Fitting an antibody to a RelE/ParE family toxin

A phenylalanine sat on one of the target's helices, offering its ring to an antibody's loops. Beside it lay a tyrosine, and farther along came a strand and a loop rich in polar and charged side chains. The target was a type II toxin-antitoxin system toxin of the RelE/ParE family, from Planctomycetia, and the binder was an antibody Fv. All structures and binding outcomes here were computed, and none came from an assay.

Target sequence: MKPARLHSLAQAEIVRAVAFYNDARAGLGDEFADEVEAAIARIERHPKAAPPDRNGYRKCVVGKRFPYAIFYYEYDAHVWVASVYHSSREPDAWTDRTPETGDSN

Starting antibody: VH: QVQLQQPGADLVRPGVSVKLSCKASGYTFTDSFINWVKQRPGQGLEWIGMIEPALEVFRLSQKFKDKATLTVDKSSSTAYMQLSSPTSEDSAVYYCARDSGDSYALAYWGQGTLVTVSA VL: DIVLTQSPASLTVSLGQRATISCRASKSLDEDLLSELEWYQQKPGQPPKLLIYRVSKLASGIPARFSGSGSRTDFTLTINPVEADDVATYYCQQSLMPSLTFGGGTKLEIK

This is the structural model for those sequences.
């Protein structure tokens, strides 16, 4: 089990998605937040279970009904969540996101 | 390749609701938002709203909350915008657009449907 | 909702000169660490074409004479040098979910 750390931009992406879903339907954003939390917990327990994408980052879908994915990389002591992004397609929006805390090793 | 097909024109009588279509192809329809944008002749772009086809939920700008309704038909990969109670102020070109995949920037646009609300 | 105010409303420049178009947001666009500001070019009878996303990143196939800059509330599209094909109307847009808004547009003409 490895603790997850989130890029500040990934946290901002979650906040914006929650706002969208709550505006569209009361409580739906809270359900989205719960699915994100559950997906992060799965990543923490099994950081190698999700297959890697083309850049070596791994991708975990956020529940079956939300078209969002969590992109992460495994370090020795923690998992780095670079993005929580709307799409299961080829997003490159996060590939420029280096660790903010200097936790690369 | 991503394509959004819209009919070129629609002639509408005042007060008679109209439903505009946007047929998507070249990608997985449920993976991206469809946005709708209004442009009156000689005027700027106005964002109407967006729909997420996967959950069939949408958000409208405040200006359009009582004017537009967004829906989709997943089986045909088609998005719809319904205009209620059209007036002459609703005469415009209406675009559908999809994000780039790298951002929420609108990289893919339909050719637009010219809606004319006759007197 | 965030209001985007573009200036000038119209701009006339000579071929080979620099054109500068301003977009001012009613609230800071980097308040939550995200800066989602776009620029579009539109020619008559055509849909808008994406030029710049995330303030300063060139969209695919856009020549490097287009550039974007800015932060917080003040953003700029620069065209340098201006070419004949650049006659169009230019729009800024913010794409911070859960809503999107466009600026009012700036017409560029060449004398």

Antibody residues carry H: or L: for the heavy or light chain, target residues have no prefix, and numbering runs sequentially along each chain. At the start, that phenylalanine, Phe20, met heavy-chain side chains in and around CDR-H1 and CDR-H2. CDR-H3 faced Tyr85, Arg89 and Asp92, while the light chain lay along Ser8, Leu9 and Arg16. Each round edited the best design so far, called the template, and was compared with it.

The first round paired H:R59M with H:D102S, and predicted binding improved. H:Arg59 had packed against Phe20 and Asp23 and formed a salt bridge with the latter; methionine kept the packing without the charge. In CDR-H3, H:Asp102 had sat close to the equally negative Asp92, whereas serine only grazed that area. Relief of this repulsion was a plausible benefit, though neither edit was tested alone. Both entered the template.

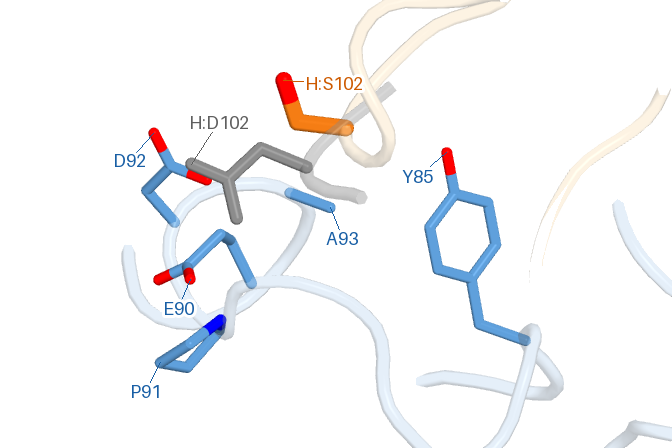
H:D102S near Tyr85, Asp92 and Ala93, with the old side chain in gray, the new one in orange and target residues in blue. These views use one predicted model apiece and draw its polar contacts as dashes; the description keeps to bonds found in a majority of the models.

With H:D31T, in CDR-H1, predicted binding was essentially unchanged. The aspartate had hydrogen bonded to Ser88 and made a backbone hydrogen bond with His86. Threonine lost the His86 link but still packed and bonded with Ser88, suggesting that the exact pattern mattered little. The template stayed as it was.

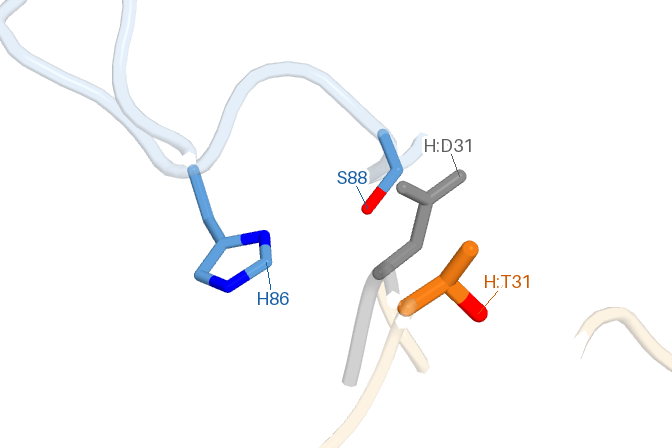
H:D31T beside His86 and Ser88.

Round three combined H:M50F and H:V57L, which sharply reduced predicted binding. Position 50 touched Phe20 with either side chain. H:Val57, however, had nestled among Phe20, Tyr21, Ala24 and Leu28, and leucine retained only Tyr21 and Ala24. Two bulkier residues may have crowded an already snug hydrophobic patch, although their separate effects were unknown. Both were dropped.

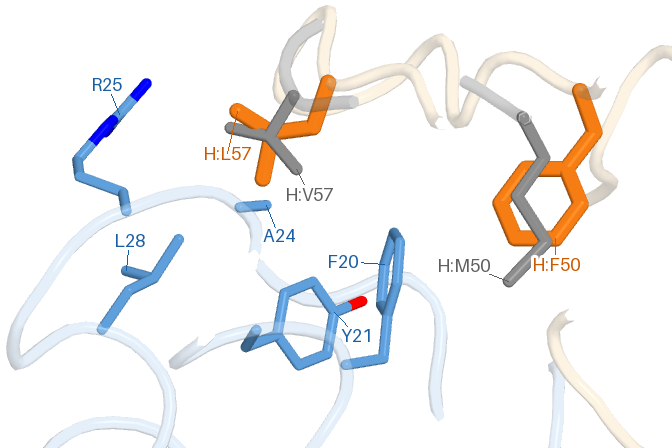
H:V57L and H:M50F around Phe20, Tyr21, Ala24 and Leu28.

Next came H:G101N in CDR-H3, and predicted binding improved. The glycine had made a backbone hydrogen bond with Arg89. Asparagine instead packed against Glu90 and paired backbone to backbone with it. Having a side chain here probably helped settle the loop against the target, since glycine is unusually flexible and offers little surface. The edit joined the template.

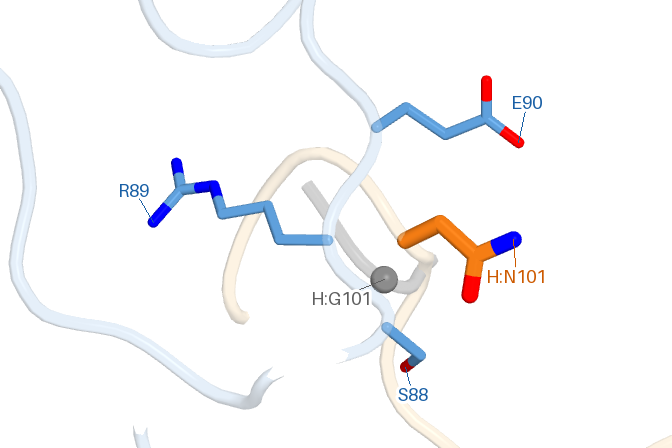
H:G101N alongside Ser88, Arg89 and Glu90.

H:E52D and H:F58Q, both in CDR-H2, together reduced predicted binding. H:Glu52 had hydrogen bonded to Tyr21 and His86. The shorter aspartate still bonded to Tyr21 and packed on Phe20, Tyr21 and Pro67, but no longer reached His86, which also lost its bond to H:Asp31. Position 58 was marginal to the interface before and after. Either edit could have been responsible, and neither was kept.

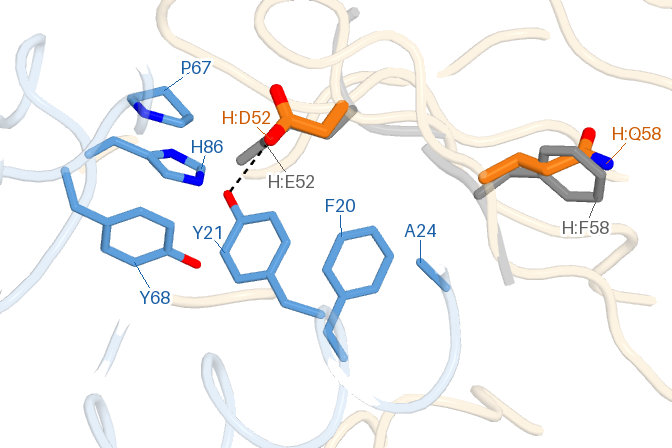
H:E52D and H:F58Q with Phe20, Tyr21, Ala24, Pro67 and His86.

Round six tried H:F58G alone, and predicted binding was reduced. Glycine, like phenylalanine, merely brushed Phe20 and Ala24, so direct contacts did not explain the result. The ring may have supported the antibody's own structure, which would also fit the previous round; far from the edit, light-chain backbone bonds to Arg16 disappeared. H:Phe58 remained.

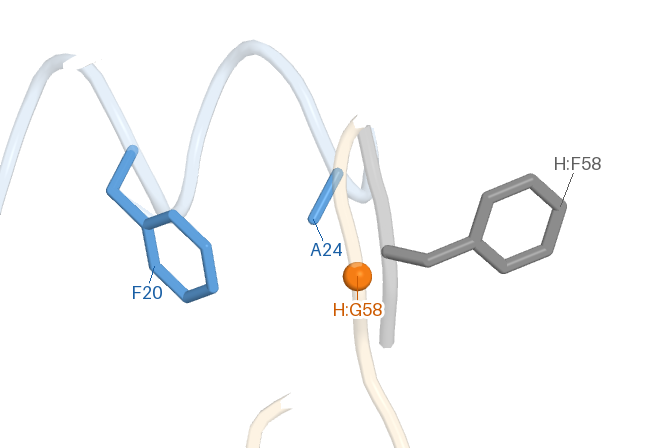
H:F58G near Phe20 and Ala24.

The CDR-L3 edit L:L100F reduced predicted binding. Leucine had only just reached Arg16, and phenylalanine made no lasting target contact. Nearby, L:Leu96 lost its backbone hydrogen bond with Arg16 while L:Met97 gained packing. The larger ring perhaps shifted the loop, and the template kept its leucine.

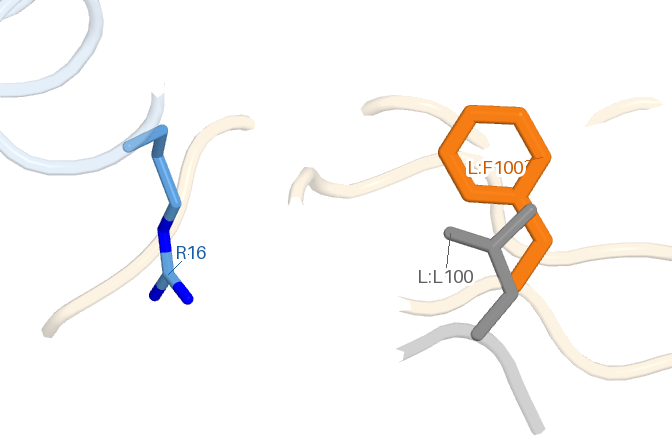
L:L100F and the target's Arg16.

Round eight made H:D99E in CDR-H3, which improved predicted binding. In the template, the aspartate did little more than graze Tyr85. Glutamate, one carbon longer, hydrogen bonded to Tyr85 and formed a salt bridge with Arg89, so the same charge seemed to work better with more reach. H:Ser102 also gained a hydrogen bond to Asp92, and H:Ser103 a backbone bond with Arg89, although H:Glu52 let go of His86. The edit was carried forward.

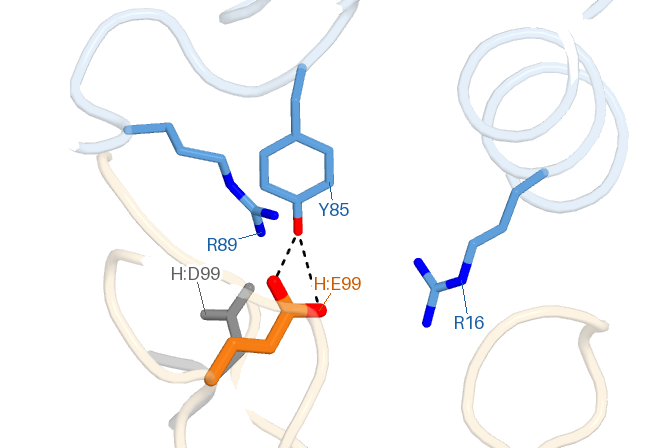
H:D99E with Arg16, Tyr85 and Arg89.

Pairing H:D31L with H:E52D left predicted binding about the same. Leucine traded the backbone bond with His86 for packing on Pro67 and stayed against Ser88. Aspartate at 52 reproduced the glutamate's contacts, including the Tyr21 bond. With the His86 bond from position 52 already gone, shortening may have had little to cost, though the edits could also have offset each other. Neither was adopted.

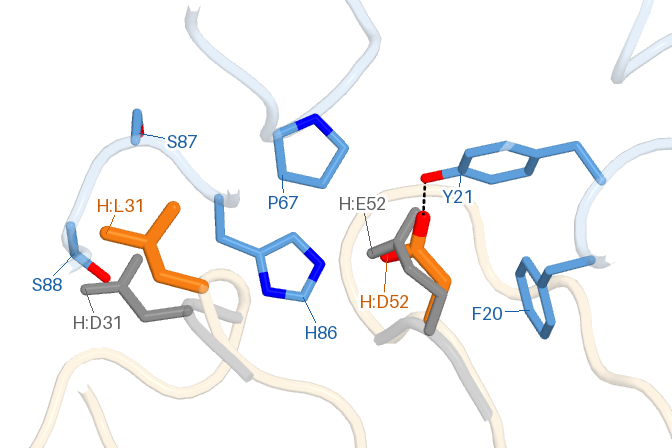
H:E52D and H:D31L among Phe20, Tyr21, Pro67, His86 and Ser88.

Predicted binding was also unchanged by L:D32N in CDR-L1. This aspartate had formed a salt bridge with Arg16 in the starting design, but by now had no steady target contact, and asparagine found none either. The charge appeared dispensable, and the template was left alone.

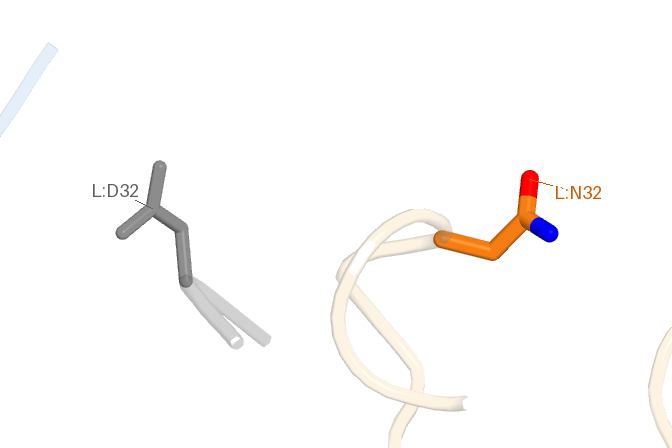
L:D32N, with the old binder laid onto the new pose and no target residue close enough to draw.

In round eleven, H:S103Q reduced predicted binding. The serine's backbone hydrogen bond with Arg89 gave way to one with Tyr85, and neighboring H:Ser102 lost its bond to Asp92. The longer side chain may have pushed CDR-H3 out of its favored arrangement. Serine was retained.

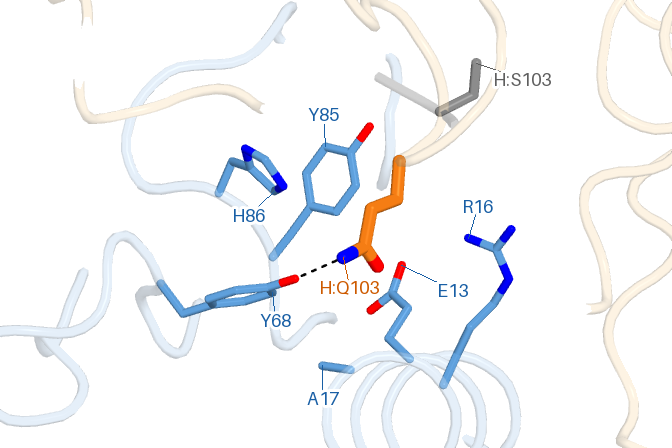
H:S103Q near Arg16, Tyr68, Tyr85 and His86, with the old binder laid onto the new pose.

H:F33L, in CDR-H1, made no clear difference to predicted binding. Leucine packed on Phe20 as the phenylalanine had, and touched His86 too. Hydrophobic contact seemed sufficient here without an aromatic ring, but the edit offered no gain and was not kept.

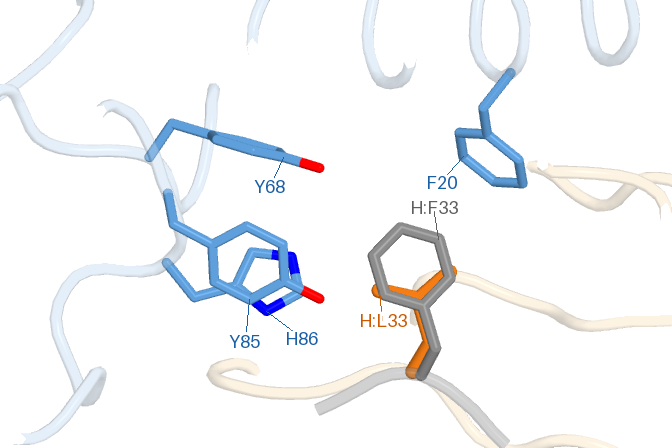
H:F33L next to Phe20, Tyr85 and His86.

Round thirteen brought H:D31Y together with L:L33H, and predicted binding held steady. Tyrosine kept the backbone bond with His86, added one with Ser88, and packed on Ser87 and Ser88. In the light chain, histidine gave up the leucine's packing on Ser8 and Leu9. A gain may have canceled a loss, or both sites may simply have been tolerant. The template did not change.

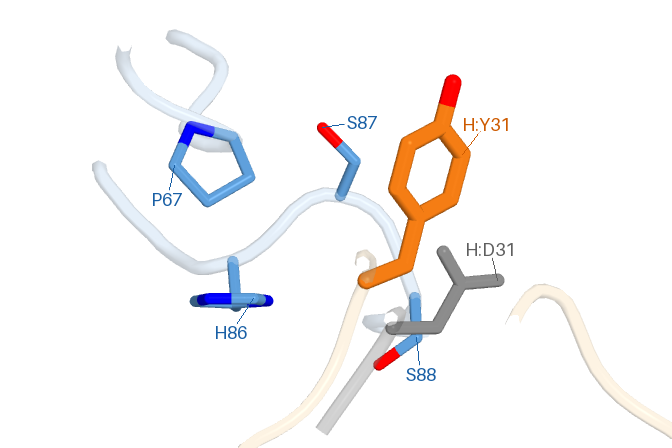
H:D31Y by His86, Ser87 and Ser88.

With H:S32D and H:E99D, predicted binding was greatly reduced. H:Ser32 had scarcely touched His86; its replacement formed a salt bridge with Arg89, as did the aspartate at 99. Yet position 99 lost its hydrogen bond to Tyr85, and H:Tyr104 stopped packing on that ring. Undoing the round-eight edit probably contributed, and two acids converging on one arginine may have repelled each other. Both edits were discarded.

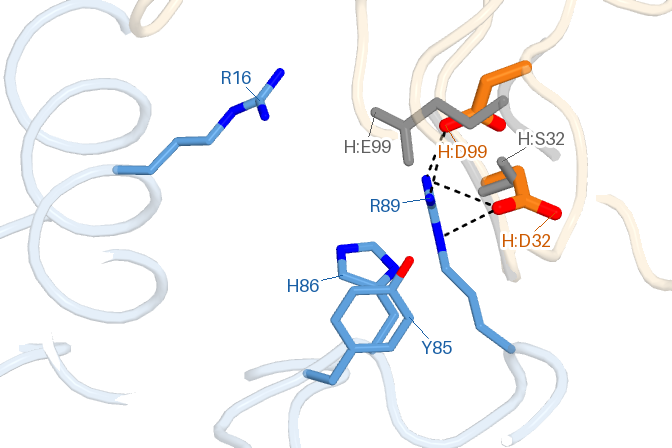
H:E99D and H:S32D with Tyr85, His86 and Arg89.

H:S102N left predicted binding unchanged. Asparagine exchanged the serine's hydrogen bond to Asp92 for packing on Ala93. That bond therefore looked replaceable, and avoiding a negative charge here may have mattered more. Serine stayed.

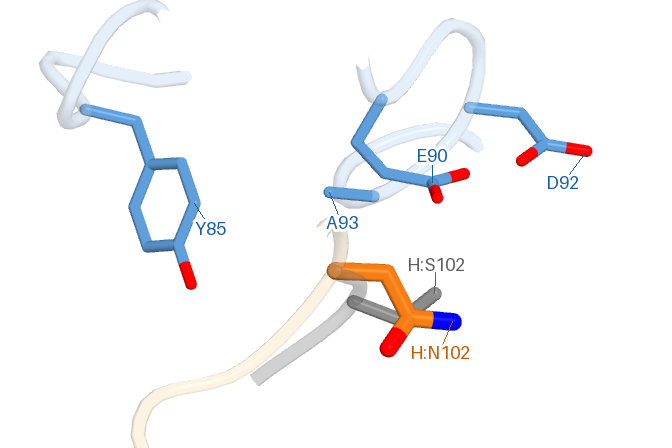
H:S102N near Glu90, Asp92 and Ala93.

The best design was the template from round eight, carrying H:R59M, H:D99E, H:G101N and H:D102S. Its predicted binding was greatly improved over the start, and its interface was modeled with confidence.

Final antibody: VH: QVQLQQPGADLVRPGVSVKLSCKASGYTFTDSFINWVKQRPGQGLEWIGMIEPALEVFMLSQKFKDKATLTVDKSSSTAYMQLSSPTSEDSAVYYCARESNSSYALAYWGQGTLVTVSA VL: DIVLTQSPASLTVSLGQRATISCRASKSLDEDLLSELEWYQQKPGQPPKLLIYRVSKLASGIPARFSGSGSRTDFTLTINPVEADDVATYYCQQSLMPSLTFGGGTKLEIK

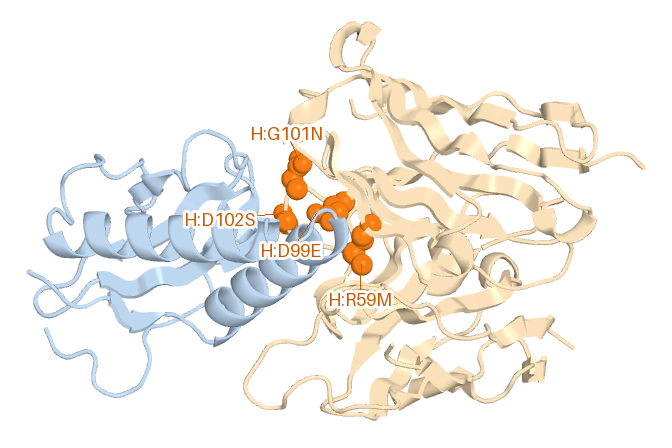
The whole final complex, with the target in pale blue, the binder in pale orange and side chains that differ from the start as orange spheres.

For this target, the predictions favored a close hydrophobic fit around Phe20 and Tyr21, supplied by H:Met50, H:Leu55, H:Val57, H:Met59 and either phenylalanine or leucine at H:33, with an acid at H:52 bonding to Tyr21. In CDR-H3, they favored glutamate at H:99 to reach both Tyr85 and Arg89, asparagine at H:101 against Glu90, a neutral polar residue at H:102 near Asp92, and a small serine at H:103. H:31 and L:32 appeared forgiving. The changes to avoid were enlarging H:50 and H:57 together, lengthening H:103, and shortening H:99 while adding an acid at H:32. The predictions also favored keeping H:Phe58 and L:Leu100, even though both made little contact with the target.